User: How does an antibody grip a surface where acidic side chains sit right beside greasy ones? That is the problem posed by this site on a DUF2188 domain-containing protein from Psychrobacter. The binder is an Fv with a heavy chain (HC) and a light chain (LC), each numbered sequentially.

Target: MNTKLSGNDLTLAMLERGDEQVWCAVSHKSAEHAMETIINVSSDFIMHIVAFEDGHFLCKEGGRWKYAIPIKKAELTQEEVGL

Starting design: VH: QVQLQQSGADLVRPGASVKLSCTASGFTITNNQMHWVKQRPEQGLEWIGRIFLLLGTTKYAPKFQDKATLTADTSSNTAYLQLSSLTSEDTAVYYCGRGIMFESWGQGTTLTVSS VL: DIVMTQSQKLMSTSVGDRVSITCKASQIIDRMLAWYQQKPGQSPKPLIYLASNRYTGVPDRFTGSGSGTDFTLTINNVQSDDLADYFCLQFYYTPRTFGAGTKLELK

Folding the sequences together gives this model.
């Protein structure tokens, strides 16, 4: 049976595979709320998650979050920026 | 490859202190939680605590708060467990571990406290 | 502290059998549970993370299941190499806590 990892579980799996930090949208409320903060263009809730402890994700920037949903940091190629 | 190489077996007298080491290769200890665990046959595995240099924090299980001191040396990529005021209850195998899920374990260090 | 209970300390089995080892948490820990195998004189070997995910190199006959408080490690088609101690770890709360272990032996 195939179980697709998403949300908090995906963040944890990325840390397990050896990623020292994971770029995430974060929230105290829900995964859906975390995704809404991205849509609302609020980079203040984009954090580098480095651990999980006592029911919360710990981030490099400081602070603790209940939900952390991996995102891919946008990287522009030279083609995309006309270089 | 990720490896954790622990210091060798040690025989010490009651009342002494000891400092056990765990040297990492294949990753930097700075960016990873480094844990220590005590194992005895009748008491099983007990988490002692962890040091996390990236965030500058150390946590201990309450049972070990006055027994154990966790430190690290980034230049040698080595984590340390210091145990003080040793008693026969401290006779055990001690493991270091890396990561929130103990993804990697050291080979263990046997400590014997004997009068 | 969260108590992790493995109700069977010792399980006897035969090669080819299916065995299930249980672990129960005294509080809800979601999926923040891992399983380890330990043979005499060796350090623990990681088997399962996040309740059901196998580490690389772990045979498919090892499967993990559960969420919340009740967790199971199932070993299908037991091999002689699988005779070891098996224990769980919860990593939701500090202090991190381990089950007391289940020893798997022949017969």
């Amino acid at each position: 049976m195939n179980t697709k990892l998403s949300g908090n579980d995906l963040t944890l799996a990325m840390l397990e595979r050896g990623d020292e930090q994971v770029w995430c949208a974060v929230s105290h409320k829900s995964a859906e709320h975390a995704m809404e903060t991205i849509i609302n263009v609020s980079s203040d809730f984009i954090m580098h998650i480095v651990a999980f402890e006592d029911g919360h994700f710990l981030c490099k920037e400081g602070g603790r979050w209940k939900y952390a949903i991996p995102i891919k940091k946008a990287e522009l190629t030279q083609e995309e920026v006309g270089l | 490859q990720v490896q954790l190489q622990q210091s060798g077996a040690d025989l010490v007298r009651p009342g002494a202190s000891v400092k056990l080491s765990c040297t990492a290769s294949g990753f930097t200890i700075t960016n990873n939680q480094m844990h220590w665990v005590k194992q005895r046959p009748e008491q099983g595995l007990e988490w002692i605590g962890r040091i996390f240099l990236l965030l500058g924090t150390t946590k201990y299980a309450p049972k070990f708060q006055d027994k154990a001191t966790l430190t690290a040396d980034t230049s040698s990529n080595t984590a340390y467990l210091q145990l003080s005021s040793l008693t026969s209850e401290d006779t055990a195998v001690y493991y270091c571990g890396r990561g929130i899920m103990f993804e990697s374990w050291g080979q263990g260090t046997t400590l014997t406290v004997s009068s | 502290d969260i108590v992790m209970t493995q109700s069977q300390k010792l399980m006897s089995t035969s090669v080819g059998d299916r065995v299930s080892i249980t672990c129960k948490a005294s509080q809800i820990i979601d999926r923040m549970l891992a399983w380890y195998q330990q043979k005499p004189g060796q350090s623990p070997k990681p088997l399962i993370y996040l309740a059901s995910n196998r580490y690389t190199g772990v045979p498919d006959r090892f499967t993990g299941s559960g969420s919340g408080t009740d967790f199971t490690l199932t070993i299908n088609n037991v091999q002689s190499d699988d005779l070891a101690d098996y224990f769980c770890l919860q990593f939701y709360y500090t202090p991190r806590t381990f089950g007391a272990g289940t020893k798997l032996e022949l017969k």

Model: It has to cover nonpolar surface without stranding charges away from water. All structures and binding outcomes here are computed, with no experiments behind them.

User: What's the likely effect of HC N31D, LC R31F and LC L50F together?

Model: Likely a large loss in binding, so the starting design stays. Originally, HC N31 hydrogen-bonds to target E20, LC R31 forms a salt bridge with target D9, and LC L50 lies against target D9, L12 and A13. The variant cannot be placed reliably. Putting an acid near E20 and removing D9's partner could both hurt, but the substitutions cannot be separated.

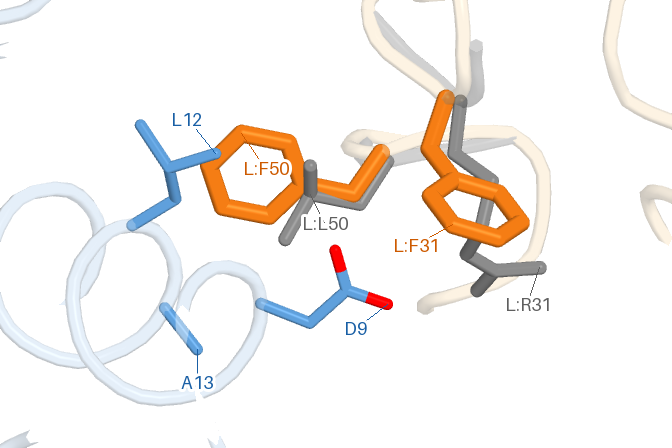
LC L50F and R31F laid onto the earlier design's pose near target D9, L12 and A13, with old side chains gray, new ones orange and target residues blue. Here and below, any dashes link polar atoms that lie close in one sampled model; some don't hold up in repeat predictions, and the text doesn't count them.

User: True or false: with HC N32Y, the binder no longer binds as well as the starting design.

Model: False; it is predicted to bind better, and becomes the best design so far. In CDR-H1, asparagine only grazes target E20. Tyrosine rests against target G18 and E20 and hydrogen-bonds to the G18 backbone, so its reach probably helps. Elsewhere, CDR-H3 gains backbone hydrogen bonds to target E16, and LC Y49 shifts from target A13 and E16 to L83.

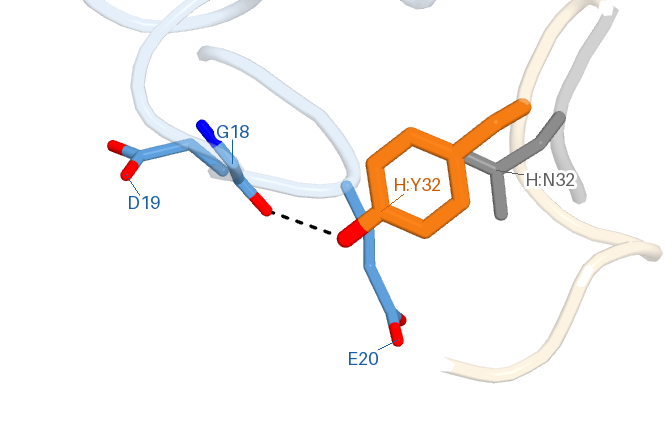
HC N32Y beside target G18, D19 and E20.

User: True or false: LC Y49W would cost the binder some of its binding.

Model: False; predicted binding is retained, and the best design so far stands. This framework tyrosine touches target L83. Tryptophan also reaches target L5, A13 and Q78, but HC M101 loses target L12, which may offset the extra contact.

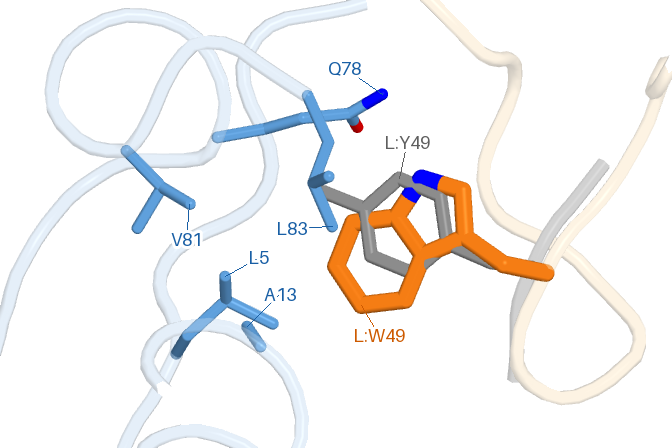
LC Y49W with target L5, A13, Q78, V81 and L83.

User: What's the likely effect of HC E103S?

Model: Likely a gain in binding, and this variant becomes the best design so far. The CDR-H3 glutamate sits against target E16, acid beside acid. Serine keeps the backbone hydrogen bond to E16 and adds one through its hydroxyl, plausibly replacing repulsion with attraction.

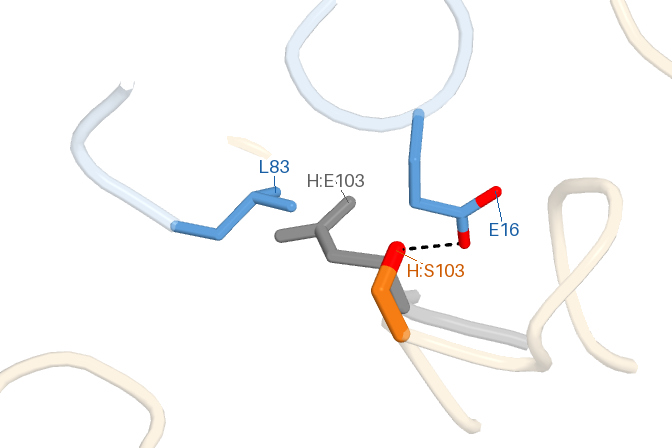
HC E103S near target E16 and L83.

User: True or false: with HC F52Y, LC Y93T and LC T94H, the binder falls short of the best design so far.

Model: True; it is predicted to bind less well, so all three are dropped. HC Y52 hydrogen-bonds to the backbone of target V50, but nonpolar contact with V50 disappears at HC 52, 54 and 55. In CDR-L3, T93 gains a hydrogen bond to target D54, while H94 loses threonine's side-chain bond to D54 and its contact with target E53. The new bonds apparently don't cover the losses, though no single substitution can be blamed.

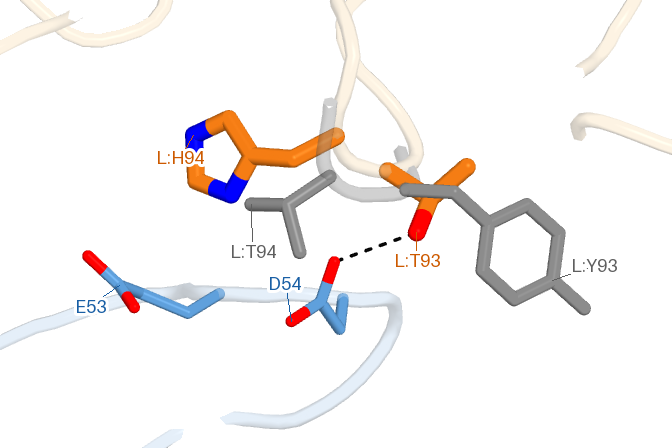
LC Y93T and T94H beside target E53 and D54.

User: True or false: LC T56V would weaken binding.

Model: False; modelled binding holds level, and threonine stays. Valine gives up the hydroxyl's hydrogen bond to the target L83 backbone, but keeps the main-chain bond and nestles against target G82 and L83. It looks like an even trade in CDR-L2.

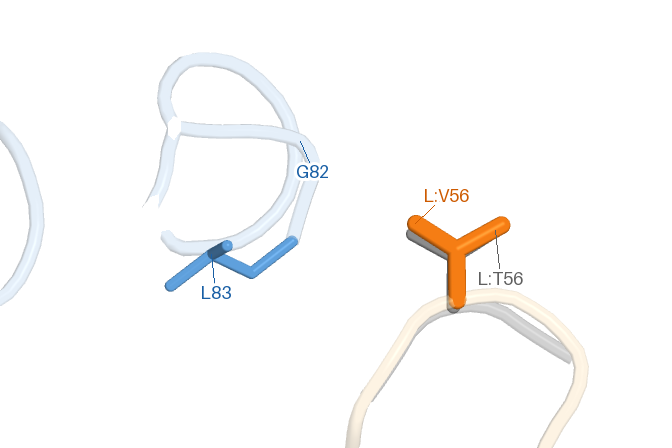
LC T56V beside target G82 and L83.

User: What's the likely effect of LC N53H?

Model: Likely no real change in binding, so it isn't kept. This CDR-L2 asparagine hydrogen-bonds to target Q78. Histidine does too, while also bonding to target T3 and touching L5. Contacts near the target's chain ends may be too exposed or mobile to add much.

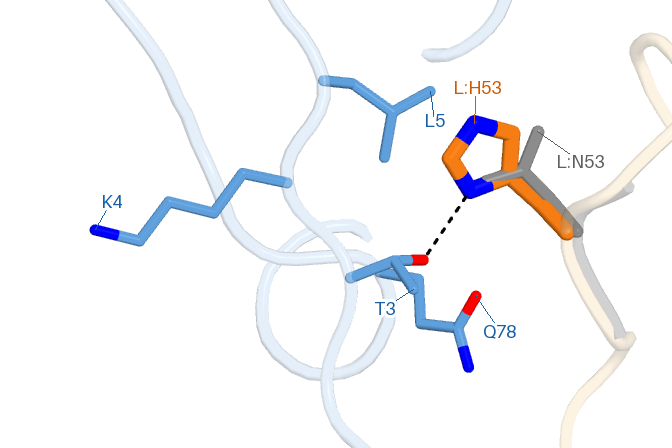
LC N53H with target T3, K4, L5 and Q78.

User: True or false: with HC I100H, LC L50N and LC R54L, the binder no longer matches the best design so far.

Model: True; predicted binding is far weaker, and none is carried forward. HC I100 in CDR-H3 nestles among target L12, L15, A51 and F52, with its backbone bonded to E16. Histidine keeps only L15 and F52. LC N50 retains target L12 but loses D9, and LC 54 goes from a faint touch to no lasting contact. Polar groups on a greasy patch are a plausible cause, though the effects are entangled.

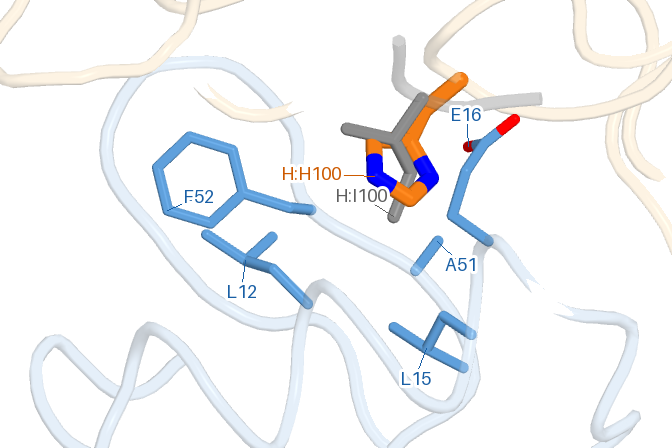
HC I100H among target L12, L15, E16, A51 and F52.

User: True or false: LC T56L would cost some binding.

Model: False; binding is predicted to be retained, with no gain to keep. Like valine, leucine swaps the hydroxyl's bond for contact with target G82 and L83. The main-chain bond to L83 survives with all three residues, which may explain the tolerance.

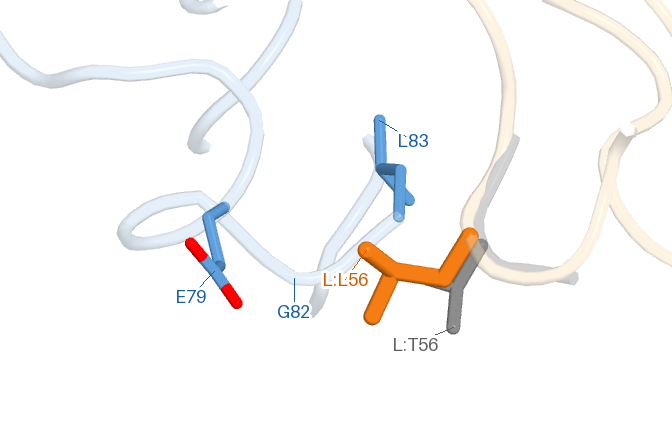
LC T56L near target E79, G82 and L83.

User: What's the likely effect of LC Y55F?

Model: Likely no real change in binding, so tyrosine stays. Either ring leans on target L83, suggesting that this CDR-L2 hydroxyl is dispensable. Nearby, the hydrogen bond to target Q78 passes from LC N53 to the backbone of LC R54.

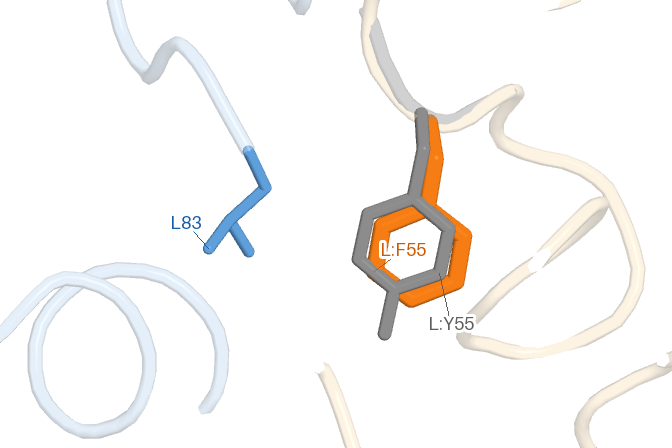
LC Y55F against target L83.

User: True or false: with LC Y49R, the binder no longer binds as well as the best design so far.

Model: True; it is predicted to bind far less well and is set aside. Arginine loses the ring's contact with target L83 and only brushes A13 and E16, forming no salt bridge. LC N53 also lets go of target Q78. Since tryptophan is tolerated, this spot seems to suit an aromatic face better than a flexible, charged side chain.

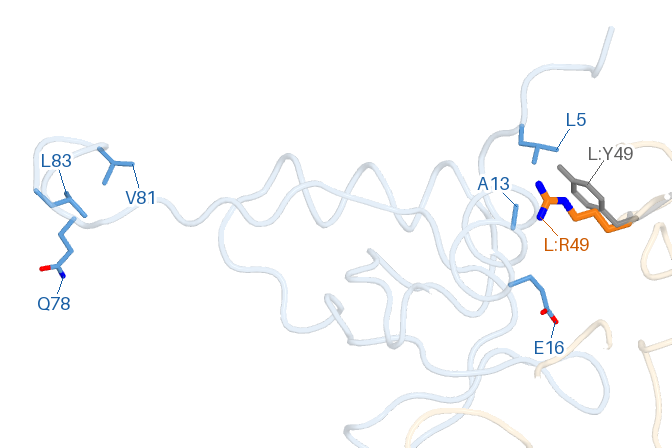
LC Y49R with target L5, A13, E16, Q78, V81 and L83.

User: True or false: LC S52T would give up some binding.

Model: False; computed binding is about the same, and serine stays. It scarcely reaches target Q78, and threonine makes no persistent contact, so this CDR-L2 position probably contributes little.

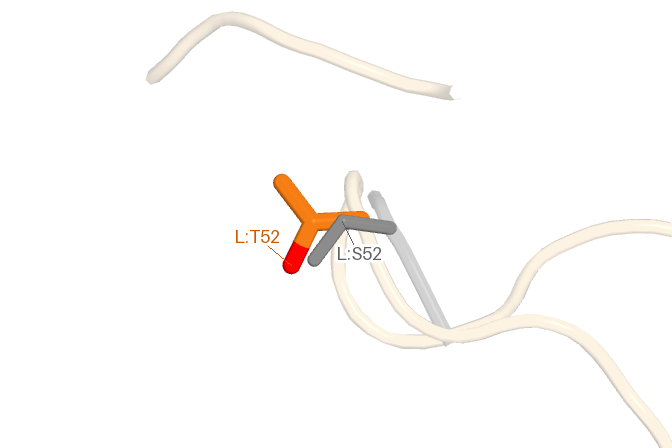
LC S52T, with no target residue close enough to be drawn.

User: What's the likely effect of LC Y92L?

Model: Likely no real change in binding, leaving the best design so far as it is. Leucine loses the ring's contact with target G55, but still covers target F52 and keeps CDR-L3's main-chain bonds to D54 and G55. Those shared features seem sufficient. HC F102 also gains a backbone bond to target E16, while HC L55 loses target V50 and K60.

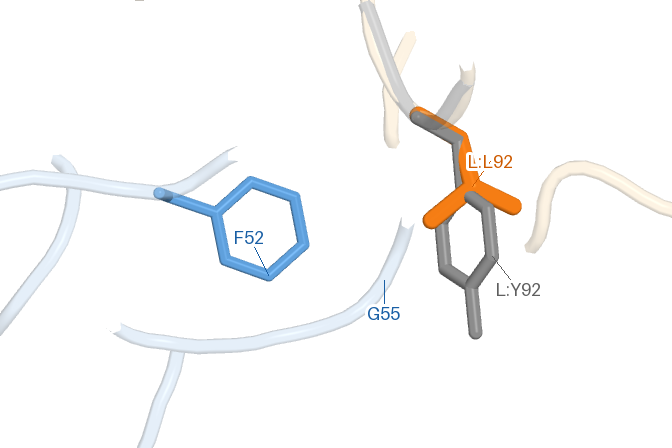
LC Y92L beside target F52 and G55.

User: True or false: with HC I100R, the binder falls behind the best design so far.

Model: True; predicted binding drops sharply, so isoleucine stays. Arginine forms a salt bridge with target E16 and still touches L15, but loses L12, A51, F52 and the backbone bond to E16. A charge pair apparently cannot replace the hydrophobic filling between helix and strand, which also fits the histidine variant.

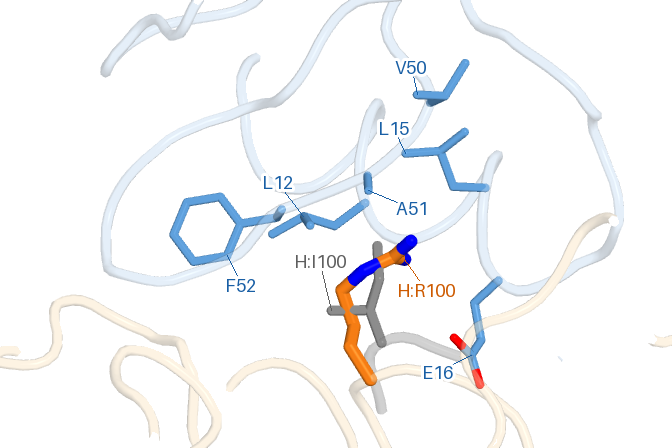
HC I100R among target L12, L15, E16, V50, A51 and F52.

User: True or false: LC Y93F would cost some binding.

Model: False; binding is expected to be retained, and tyrosine stays. Both rings lie against target D54, so the hydroxyl appears to add little.

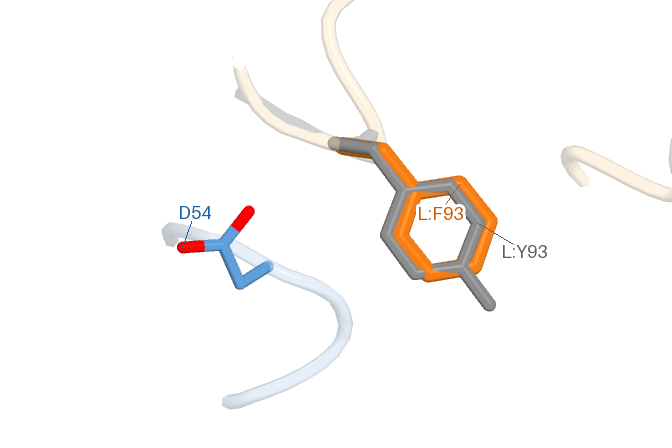
LC Y93F beside target D54.

User: What's the likely effect of HC N31H, HC Q33L and LC Y92L together?

Model: Likely a gain in binding, making this the best design so far. HC H31 stays against target E20 without asparagine's hydrogen bond. HC Q33 by now only skims target A51, F52 and E53, whereas leucine settles onto A51. LC L92 behaves as before, and LC R96 gains a salt bridge with target E53. Since Y92L alone is neutral, the gain probably involves the CDR-H1 substitutions, perhaps through a better nonpolar match to A51, but neither is isolated.

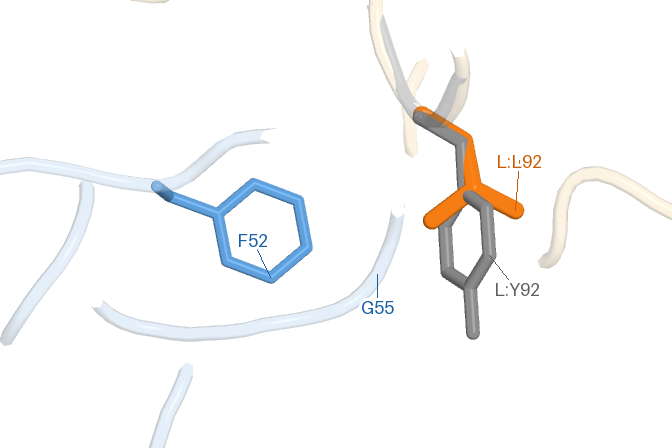
LC Y92L in the combined variant, beside target F52 and G55.

User: True or false: with HC Y32I, HC K59G and HC G99F, the binder no longer equals the best design so far.

Model: True; it is predicted to bind less well, and none is kept. I32 loses tyrosine's hold on target G18, and G59 removes CDR-H2's salt bridges from lysine to target E53 and D54. F99 meets target E16 and G18 where glycine hardly made contact, but the HC R98 bond to the E16 backbone and the LC R96 bridge to E53 vanish. The combined polar losses probably outweigh the new ring.

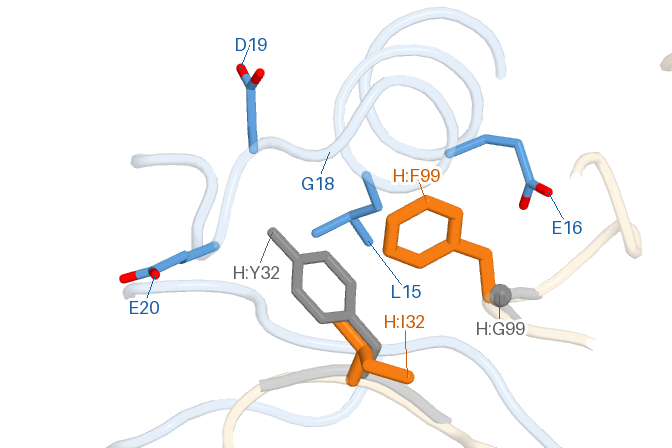
HC Y32I and G99F near target L15, E16, G18, D19 and E20.

User: True or false: LC Y55W would weaken binding.

Model: True; binding is lost to some degree in the prediction, so tyrosine stays. Tryptophan keeps target L83 and adds E16, while LC R96 loses its close fit against target E53. The contacts don't clearly explain the drop. As phenylalanine is tolerated in an earlier design, the larger ring may crowd the area around E16.

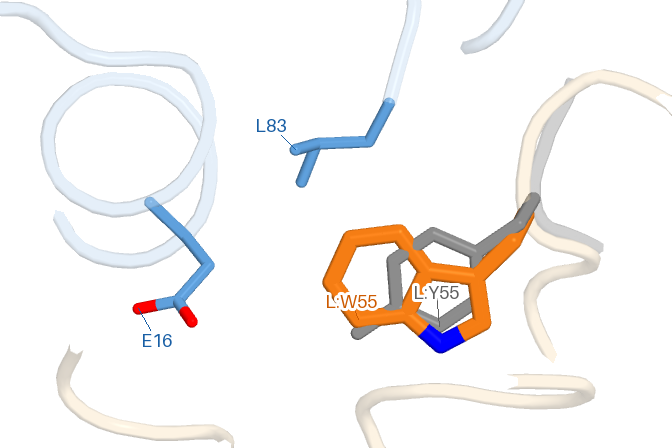
LC Y55W near target E16 and L83.

User: Which design is best overall?

Model: The one with HC N31H, N32Y, Q33L and E103S plus LC Y92L. It is predicted to bind far better than the start, with a confidently modelled interface.

Final design: VH: QVQLQQSGADLVRPGASVKLSCTASGFTITHYLMHWVKQRPEQGLEWIGRIFLLLGTTKYAPKFQDKATLTADTSSNTAYLQLSSLTSEDTAVYYCGRGIMFSSWGQGTTLTVSS VL: DIVMTQSQKLMSTSVGDRVSITCKASQIIDRMLAWYQQKPGQSPKPLIYLASNRYTGVPDRFTGSGSGTDFTLTINNVQSDDLADYFCLQFLYTPRTFGAGTKLELK

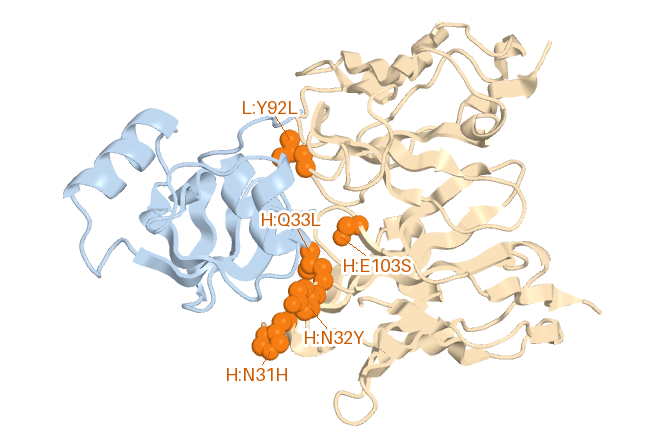
The final complex, with the target pale blue, the binder pale orange and side chains that differ from the start as orange spheres.

User: So what does this target want from a binder?

Model: The predictions favor a nonpolar center with well-matched polar partners around it. Target L12, L15, A51 and F52 suit a branched hydrophobic residue at HC I100, flanked by HC L33 and M101 and by LC M32, L50 and L92. HC F52 and L54 cover target V50.

Target E16 favors hydrogen bonds from the CDR-H3 backbone and a small neutral donor at HC 103, while the G18 backbone suits tyrosine at HC 32. The other acids pair with basic residues: E53 with HC R50, HC K59 and LC R96, D54 with HC K59, and D9 with LC R31. CDR-L3's backbone and LC T94 also hold target D54. These pairings persist in the best design, though none is tested alone.

Target L83 favors an aromatic at LC 49 and a single ring at LC 55, while LC 52, 53, 56, 92 and 93 each tolerate a modest change. The predictions argue against an acid at HC 103, arginine at HC 100 or LC 49, and tryptophan at LC 55. Above all, they disfavor giving up hydrophobic contact at the center for a new salt bridge.